# Minibinder replacements against a Hoeflea glyoxalase-like protein

The target is a glyoxalase-like domain-containing protein from Hoeflea. Its site combines a helix bearing aromatic and leucine side chains with largely nonpolar strands and nearby loops.

Target sequence: MHKSRLSSIVIDCHTDHIEQAAGFWSQLLGQPAHTDDDGHRATILAGDKSVALVIEAVRDEARIHFDIETNNLAAEIHRIENFGGRKVSVVDHTVVMEAPTGHRFRLTGPSSHVLPSGGNVWGDE

Starting binder: SRAGETAAEFEERLERMYEMVKEMAERAPNPEEFVLATIAILAIFGKGDFAERLAERLVRLRRELRARR

Predicted starting complex, target first:
Amino acid sequence: MHKSRLSSIVIDCHTDHIEQAAGFWSQLLGQPAHTDDDGHRATILAGDKSVALVIEAVRDEARIHFDIETNNLAAEIHRIENFGGRKVSVVDHTVVMEAPTGHRFRLTGPSSHVLPSGGNVWGDE
Amino acid sequence: SRAGETAAEFEERLERMYEMVKEMAERAPNPEEFVLATIAILAIFGKGDFAERLAERLVRLRRELRARR
């Protein structure tokens, strides 16, 4: 048995610097953005803090995609593979998956050791 | 809304933000998709009357973009 939840909506920005993009989304949403120390990532939380908008600097095409947080990466990969997903790559506890539709998303371990309530619980073997 | 903001200042801020989103959409590879994503992001993350008013403007923009196709 393991858990998963949608944790982030991710905006990949084709830029060297996310400050302008983070400022735009912060002003649009009326919510503060919190930029990482290295300036490559900023986060805006939903009002109930259940999901984050993450703004990331990328060198390739601008995209909108998402993160799924799980307390068991191996189990969640296996579960997703059983209905047509595939693993593309692994970097620093982040797994890039591809849906059968060709859309990529990320699986991450929890940002803390406990997932919030309201996530999905899966019967794993 | 922001504390101390007049109705006129609110409308100016709304118009300014709408024009920025419209310009971004016009440069996006798929303008309608960008506008729809922005509406969804506003619904999830936005607060208060400003977000609601901006989303309403963007729904109308989406209709205009569809009519051009």
């Amino acid at each position: 048995m393991h858990k998963s939840r949608l944790s982030s909506i991710v905006i990949d920005c084709h830029t060297d610097h996310i400050e302008q993009a983070a400022g735009f989304w912060s002003q649009l949403l009326g919510q503060p953005a919190h930029t990482d120390d290295d300036g490559h990532r900023a986060t805006i939380l939903a009002g109930d803090k259940s999901v984050a908008l993450v703004i990331e600097a990328v060198r390739d095409e601008a995209r909108i995609h998402f993160d799924i947080e799980t307390n068991n990466l191996a189990a969640e990969i296996h579960r997703i593979e059983n209905f047509g997903g595939r693993k593309v790559s692994v970097v620093d506890h982040t797994v890039v998956m591809e849906a059968p539709t060709g859309h990529r998303f990320r699986l991450t371990g929890p940002s803390s050791h406990v997932l919030p309530s309201g996530g999905n619980v899966w019967g794993d073997e | 809304s922001r504390a101390g903001e007049t109705a006129a200042e609110f409308e100016e801020r709304l118009e300014r933000m709408y024009e920025m989103v419209k310009e971004m959409a016009e440069r996006a590879p798929n303008p309608e998709e960008f506008v729809l994503a922005t509406i969804a992001i506003l619904a999830i993350f936005g607060k208060g009357d400003f977000a609601e008013r901006l989303a309403e403007r963007l729904v109308r923009l989406r209709r205009e973009l569809r009519a051009r196709r």

All structures and changes in binding described here come from computation, not from measurement.

Initially, the binder's first helix lays M17, M20, V21 and M24 against the target helix around F24 and L28. From its second helix, I41 and F45 reach target L29 and L53, among others. Each round modifies the working design, the best one so far, and replacements always refer to the binder.

## Round 1: M24→N

M24→N is predicted to be neutral and is not kept. Asparagine meets target F24 from the first helix as methionine does, suggesting that this contact does not require a long nonpolar side chain.

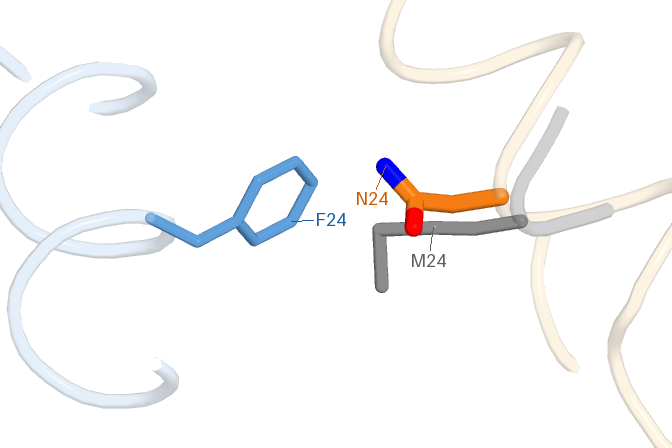
M24→N beside target F24, with the old side chain gray, the new one orange and target residues blue. These views use one predicted model apiece and draw its polar contacts as dashes; the discussion ignores those that don't recur across predictions.

## Round 2: I44→V

With I44→V, predicted binding is unchanged, so isoleucine stays. Either side chain on the second helix only grazes target A46 and V51, which may be why shortening it matters little.

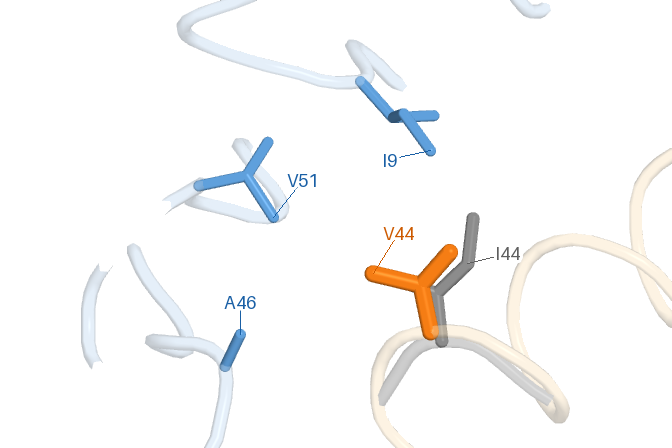
I44→V with target I9, A46 and V51.

## Round 3: I41→E/F45→Y/G46→L/K47→M

I41→E/F45→Y/G46→L/K47→M is predicted to diminish binding and is dropped. The variant cannot be placed reliably. Binder I41 normally lies against target W25, L29 and L53, where burying a charge would probably be costly, but the other replacements may contribute.

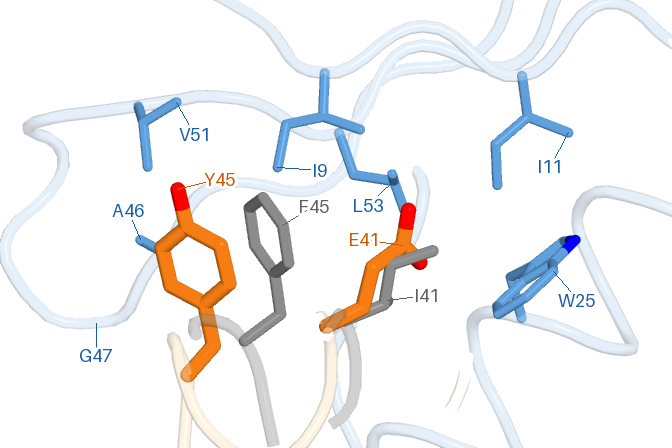
F45→Y and I41→E overlaid on the earlier pose, near target I9, W25, V51 and L53.

## Round 4: M20→Q

M20→Q is predicted to be advantageous and enters the working design. Glutamine keeps the first helix's contact with target F24, and its amide may suit a partly exposed position. Elsewhere, binder A37 gains target I64 while binder F45 loses target I9, so the cause is uncertain.

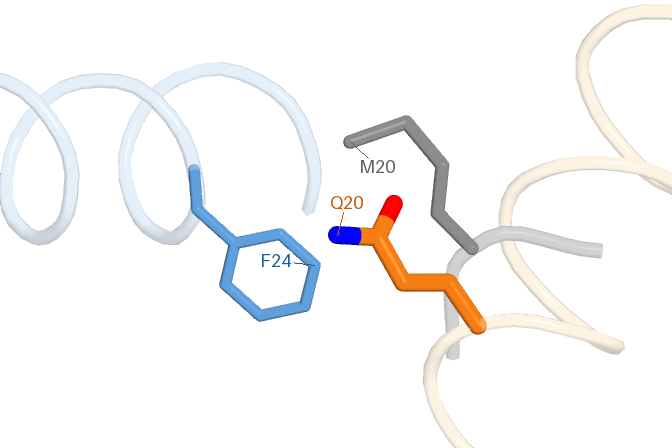
M20→Q next to target F24.

## Round 5: M17→N/V21→I/E33→W/G46→A

Predicted binding is improved by M17→N/V21→I/E33→W/G46→A, and all four are carried forward. On the second helix, E33 only skims target H103, whereas W33 rests against target F66 and H103 and hydrogen-bonds to the backbone of target I64. Tryptophan offers both a broad ring and an NH donor.

Binder I21 settles against target L28, and binder A46, in a loop, against target L29. The shorter N17 retains target L28 but gives up F24 and Q27. Added packing plausibly explains the gain, though no replacement is isolated.

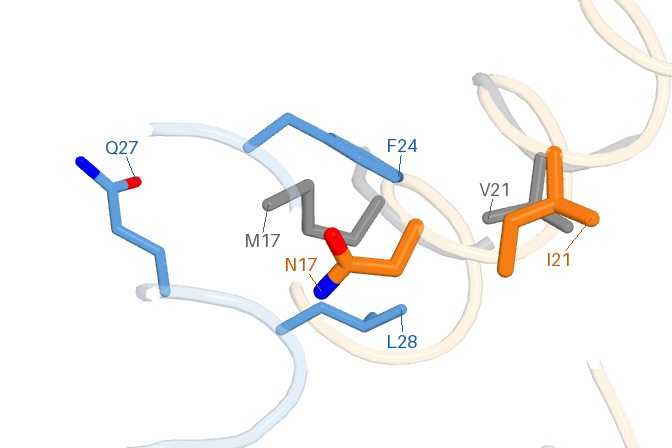
M17→N and V21→I with target F24, Q27 and L28.

## Round 6: T38→W/I44→W/F45→Q

T38→W/I44→W/F45→Q is predicted to be severely damaging and is discarded. No dependable bound structure emerges. In the working design, T38 touches target W25, and F45 nestles among target L29, V51, L53 and their neighbours. Losing that ring while adding two bulky ones could spoil the second helix's fit.

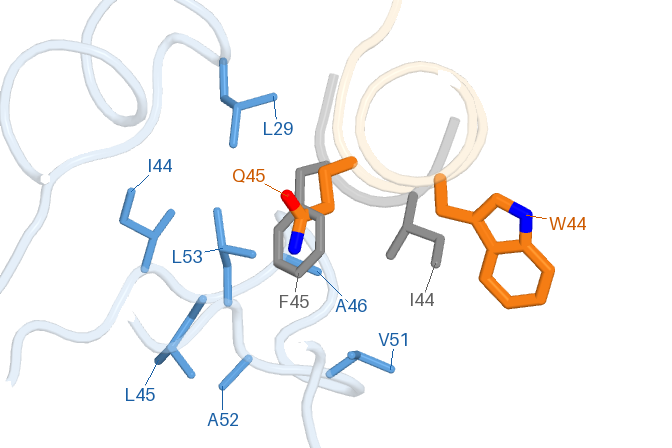
F45→Q and I44→W superimposed on the earlier pose, with target L29, V51 and L53.

## Round 7: A46→W

A46→W alone is predicted to diminish binding sharply, so alanine remains. Tryptophan still contacts target L29, but binder I21 loses target L28. The loop may have too little room for a large ring without disturbing nearby packing.

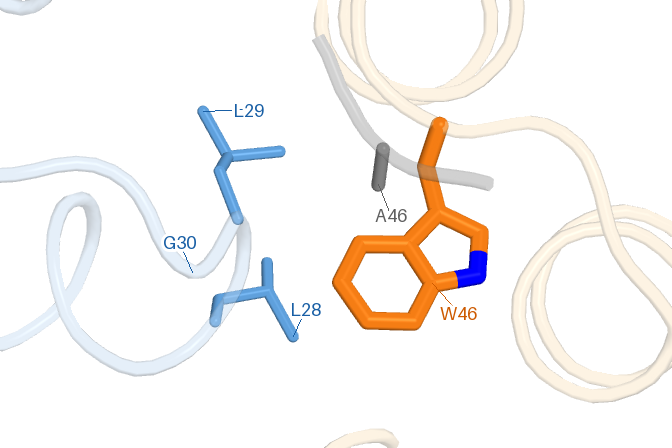
A46→W with target L28, L29 and G30.

## Round 8: N17→T/M24→R/I41→V/F50→D

Predicted binding is greatly reduced with N17→T/M24→R/I41→V/F50→D, which is set aside. Its placement is uncertain. Valine shortens a side chain that reaches target I9, W25, L29 and L53, while charges arrive at positions near target F24 and L28. Either change could disrupt nonpolar packing.

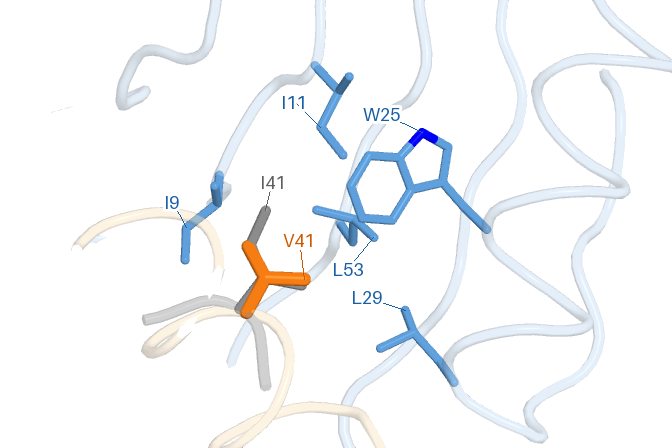
I41→V among target I9, I11, W25, L29 and L53.

## Round 9: I21→V/W33→E/R53→E

I21→V/W33→E/R53→E is predicted to be deleterious and is not adopted. E33 hydrogen-bonds to target H103, but this apparently cannot replace tryptophan's ring packing and backbone bond. V21 also draws back from target L28. Binder position 53 has no lasting target contact in either form.

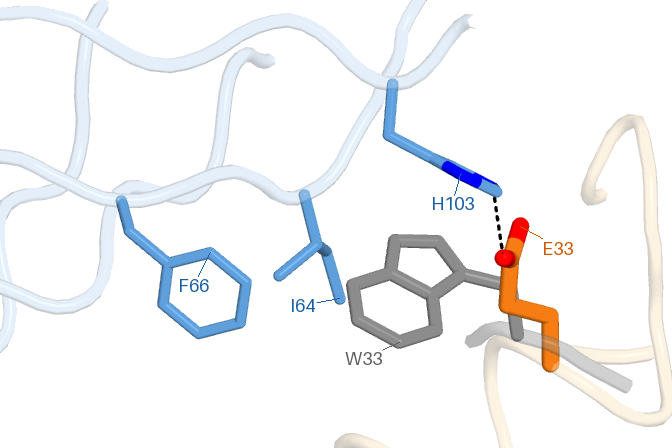
W33→E with target I64, F66 and H103.

## Round 10: L42→M

L42→M is predicted to be highly damaging, and leucine is retained. Both residues contact target L28 from the second helix, although binder W33 loses its packing against target H103. Branched leucine may brace the helix better than flexible methionine, but the contacts do not explain so large an effect.

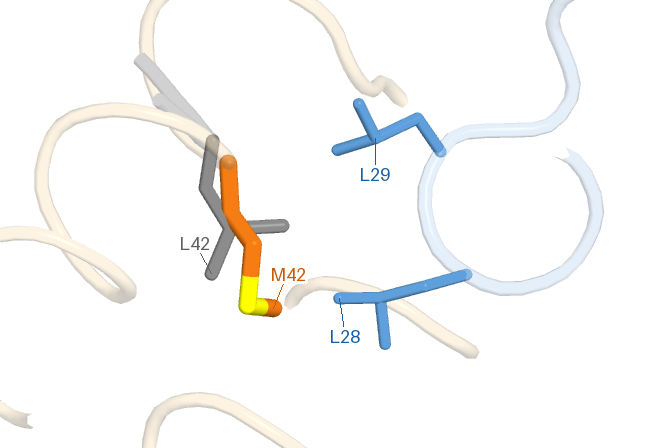
L42→M beside target L28 and L29.

## Round 11: M24→I/I41→E/A46→D/F50→W

With M24→I/I41→E/A46→D/F50→W, predicted binding is steeply reduced, and the working design stands. The modelled complex is unreliable. Binder positions 41 and 46 both adjoin target L29 beforehand, so carboxylates there would probably shed water without finding polar partners.

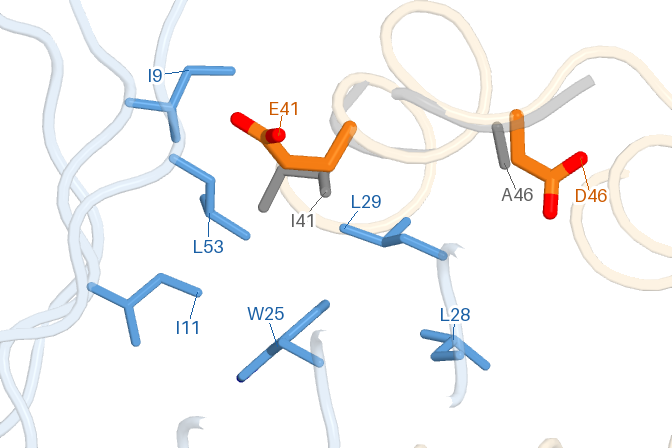
I41→E and A46→D laid over the earlier pose, near target W25, L28, L29 and L53.

## Round 12: I21→V/W33→E/T38→V/A46→G

I21→V/W33→E/T38→V/A46→G is predicted to diminish binding and is left behind. V21 still meets target L28, but E33 holds none of tryptophan's contacts. V38 only brushes target W25, as G46 does target L29. The loss may reflect loosening at several points.

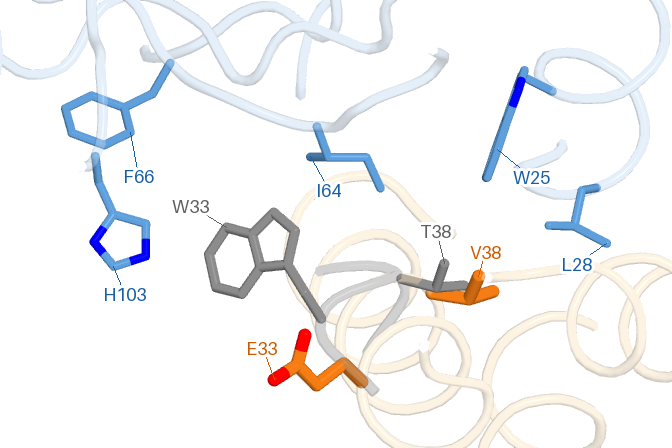
W33→E and T38→V with target W25, L28, I64, F66 and H103.

## Round 13: I21→Y/A37→M/F45→L/F50→L

The combination I21→Y/A37→M/F45→L/F50→L is predicted to be strongly deleterious and is rejected. Without a trustworthy structure, explanations are tentative. Larger residues at binder positions 21 and 37 could crowd target L28 and I64, while leucine may underfill the space that binder F45 occupies.

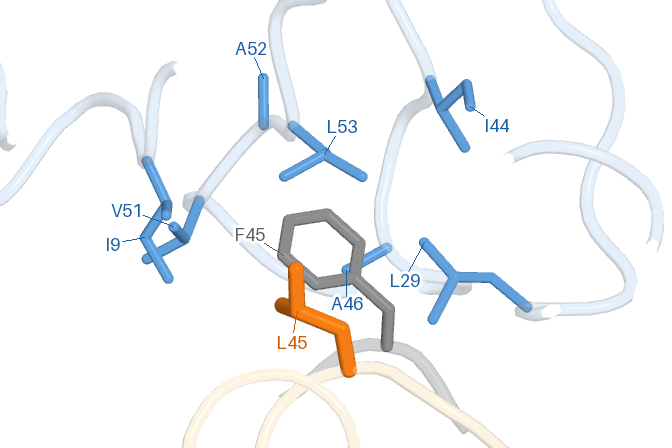
F45→L with target residues including L29, V51 and L53.

## Round 14: N30→L/T38→W/I41→W/F45→V

Predicted binding is much reduced by N30→L/T38→W/I41→W/F45→V, so none is kept. No clear binding arrangement is found. Binder T38 and I41 already touch target W25, so two tryptophans may overcrowd it, and valine lacks the reach of binder F45.

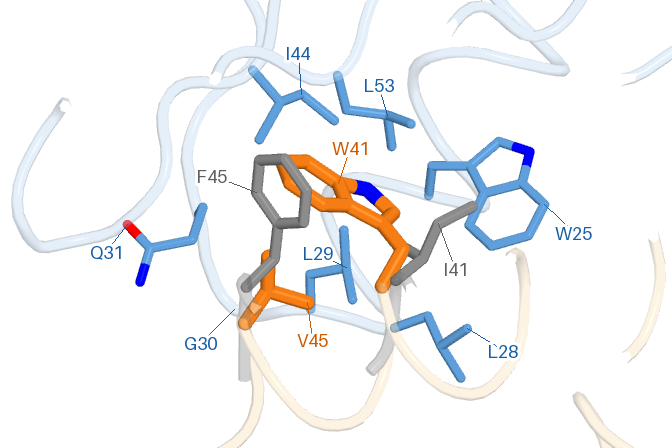
F45→V and I41→W mapped onto the earlier pose, near target W25, L29 and L53.

## Round 15: W33→R

W33→R is predicted to be very damaging, and tryptophan stays. This replacement alone leaves the binder without a reliable placement. Arginine can donate hydrogen bonds, but its flexible, charged side chain seems a poor substitute for an aromatic ring against target F66 and H103.

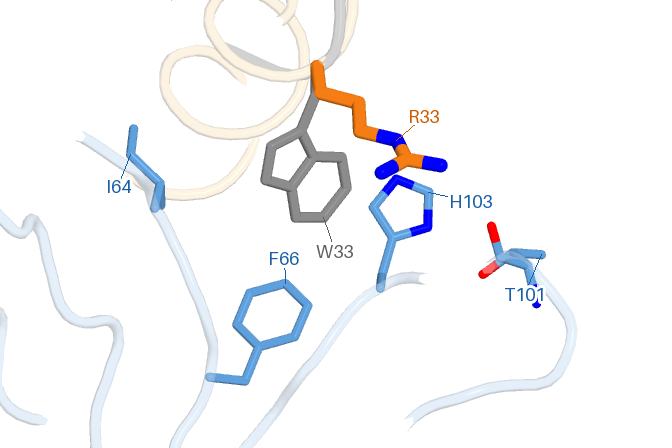
W33→R overlaid on the earlier pose, with target I64, F66, T101 and H103.

## Round 16: L54→V

L54→V is predicted to be tolerated, with no clear gain, and is not taken up. Valine maintains the third helix's contact with target L28. Other contacts are both gained and lost, perhaps offsetting one another.

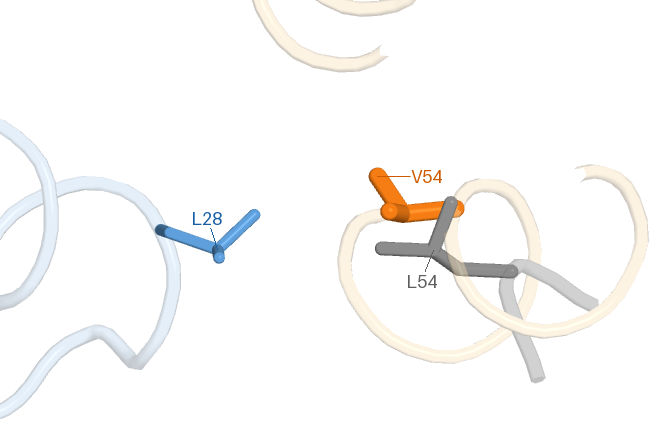
L54→V next to target L28.

## Round 17: E12→A/N30→D/A55→S

E12→A/N30→D/A55→S is predicted to boost binding, and all three join the working design. In the loop before the second helix, D30 turns a glancing contact with target H103 into a hydrogen bond, and binder P29 gains target R63. A carboxylate is a good acceptor for a histidine NH, making this a plausible cause. Binder positions 12 and 55 make no persistent target contact before or after, but indirect effects remain possible.

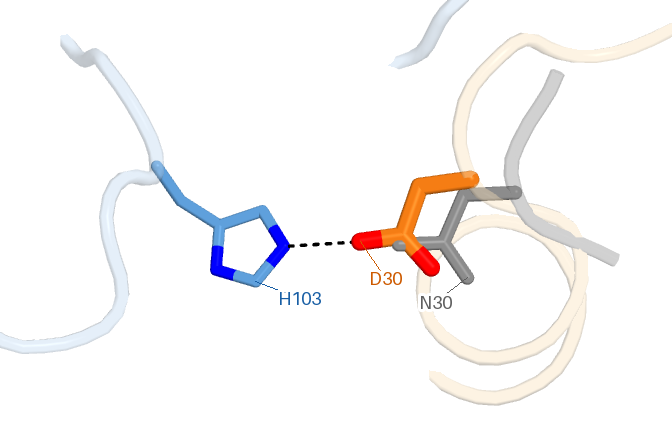
N30→D beside target H103.

## Round 18: A7→P/Q20→M/W33→E/A37→G

With A7→P/Q20→M/W33→E/A37→G, predicted binding is drastically reduced, and the set is dropped. M20 still meets target F24, but tryptophan's contacts vanish, G37 scarcely reaches target I64, and D30 loses its bond to target H103. Proline, though away from the interface, and glycine may also destabilize their helices.

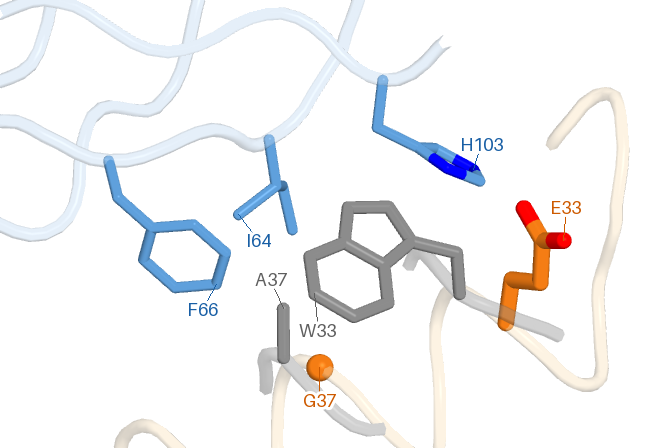
W33→E and A37→G with target I64, F66 and H103.

## The resulting design: E12→A/M17→N/M20→Q/V21→I/N30→D/E33→W/G46→A/A55→S

The best design overall combines rounds 4, 5 and 17. Its predicted binding is greatly improved over the start, and its interface is modelled with confidence.

Final sequence: SRAGETAAEFEARLERNYEQIKEMAERAPDPEWFVLATIAILAIFAKGDFAERLSERLVRLRRELRARR

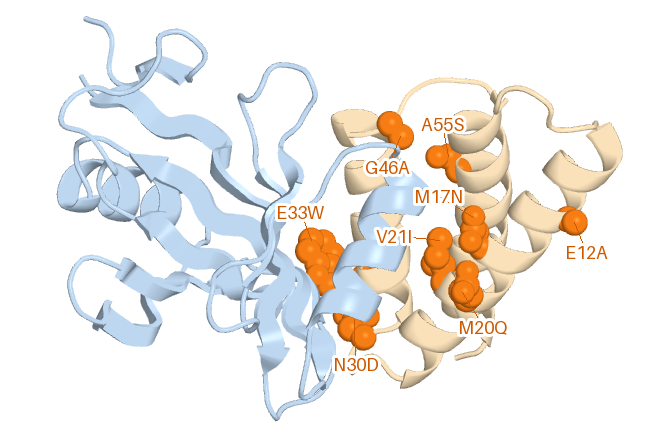
The whole final complex, with the target pale blue, the binder pale orange and side chains that differ from the start as orange spheres.

## What this target wants from a binder

The predictions favor a largely nonpolar second helix with an aromatic residue near each end. Binder W33 covers target F66 and H103 and bonds to the backbone of target I64, while binder I41 and F45 fill the surface around target L29 and L53. Single replacements support tryptophan over arginine at binder position 33 and leucine over methionine at 42. The evidence for I41 and F45 comes from their contacts and from combined replacements.

Around this core, the predictions favor compact binder residues at A37, T38 and A46, with I21 against the target helix. Polar residues suit the edges, with Q20 beside target F24 and probably D30 beside target H103. Binder positions 24, 44 and 54 tolerate the modest single replacements tried.

The predictions argue against charge at binder position 33 and a large ring at 46. Less certainly, because these changes come in groups, they also disfavor charge at 41 or 46, added bulk at 37, 38 or 41, and loss of the phenyl ring at 45.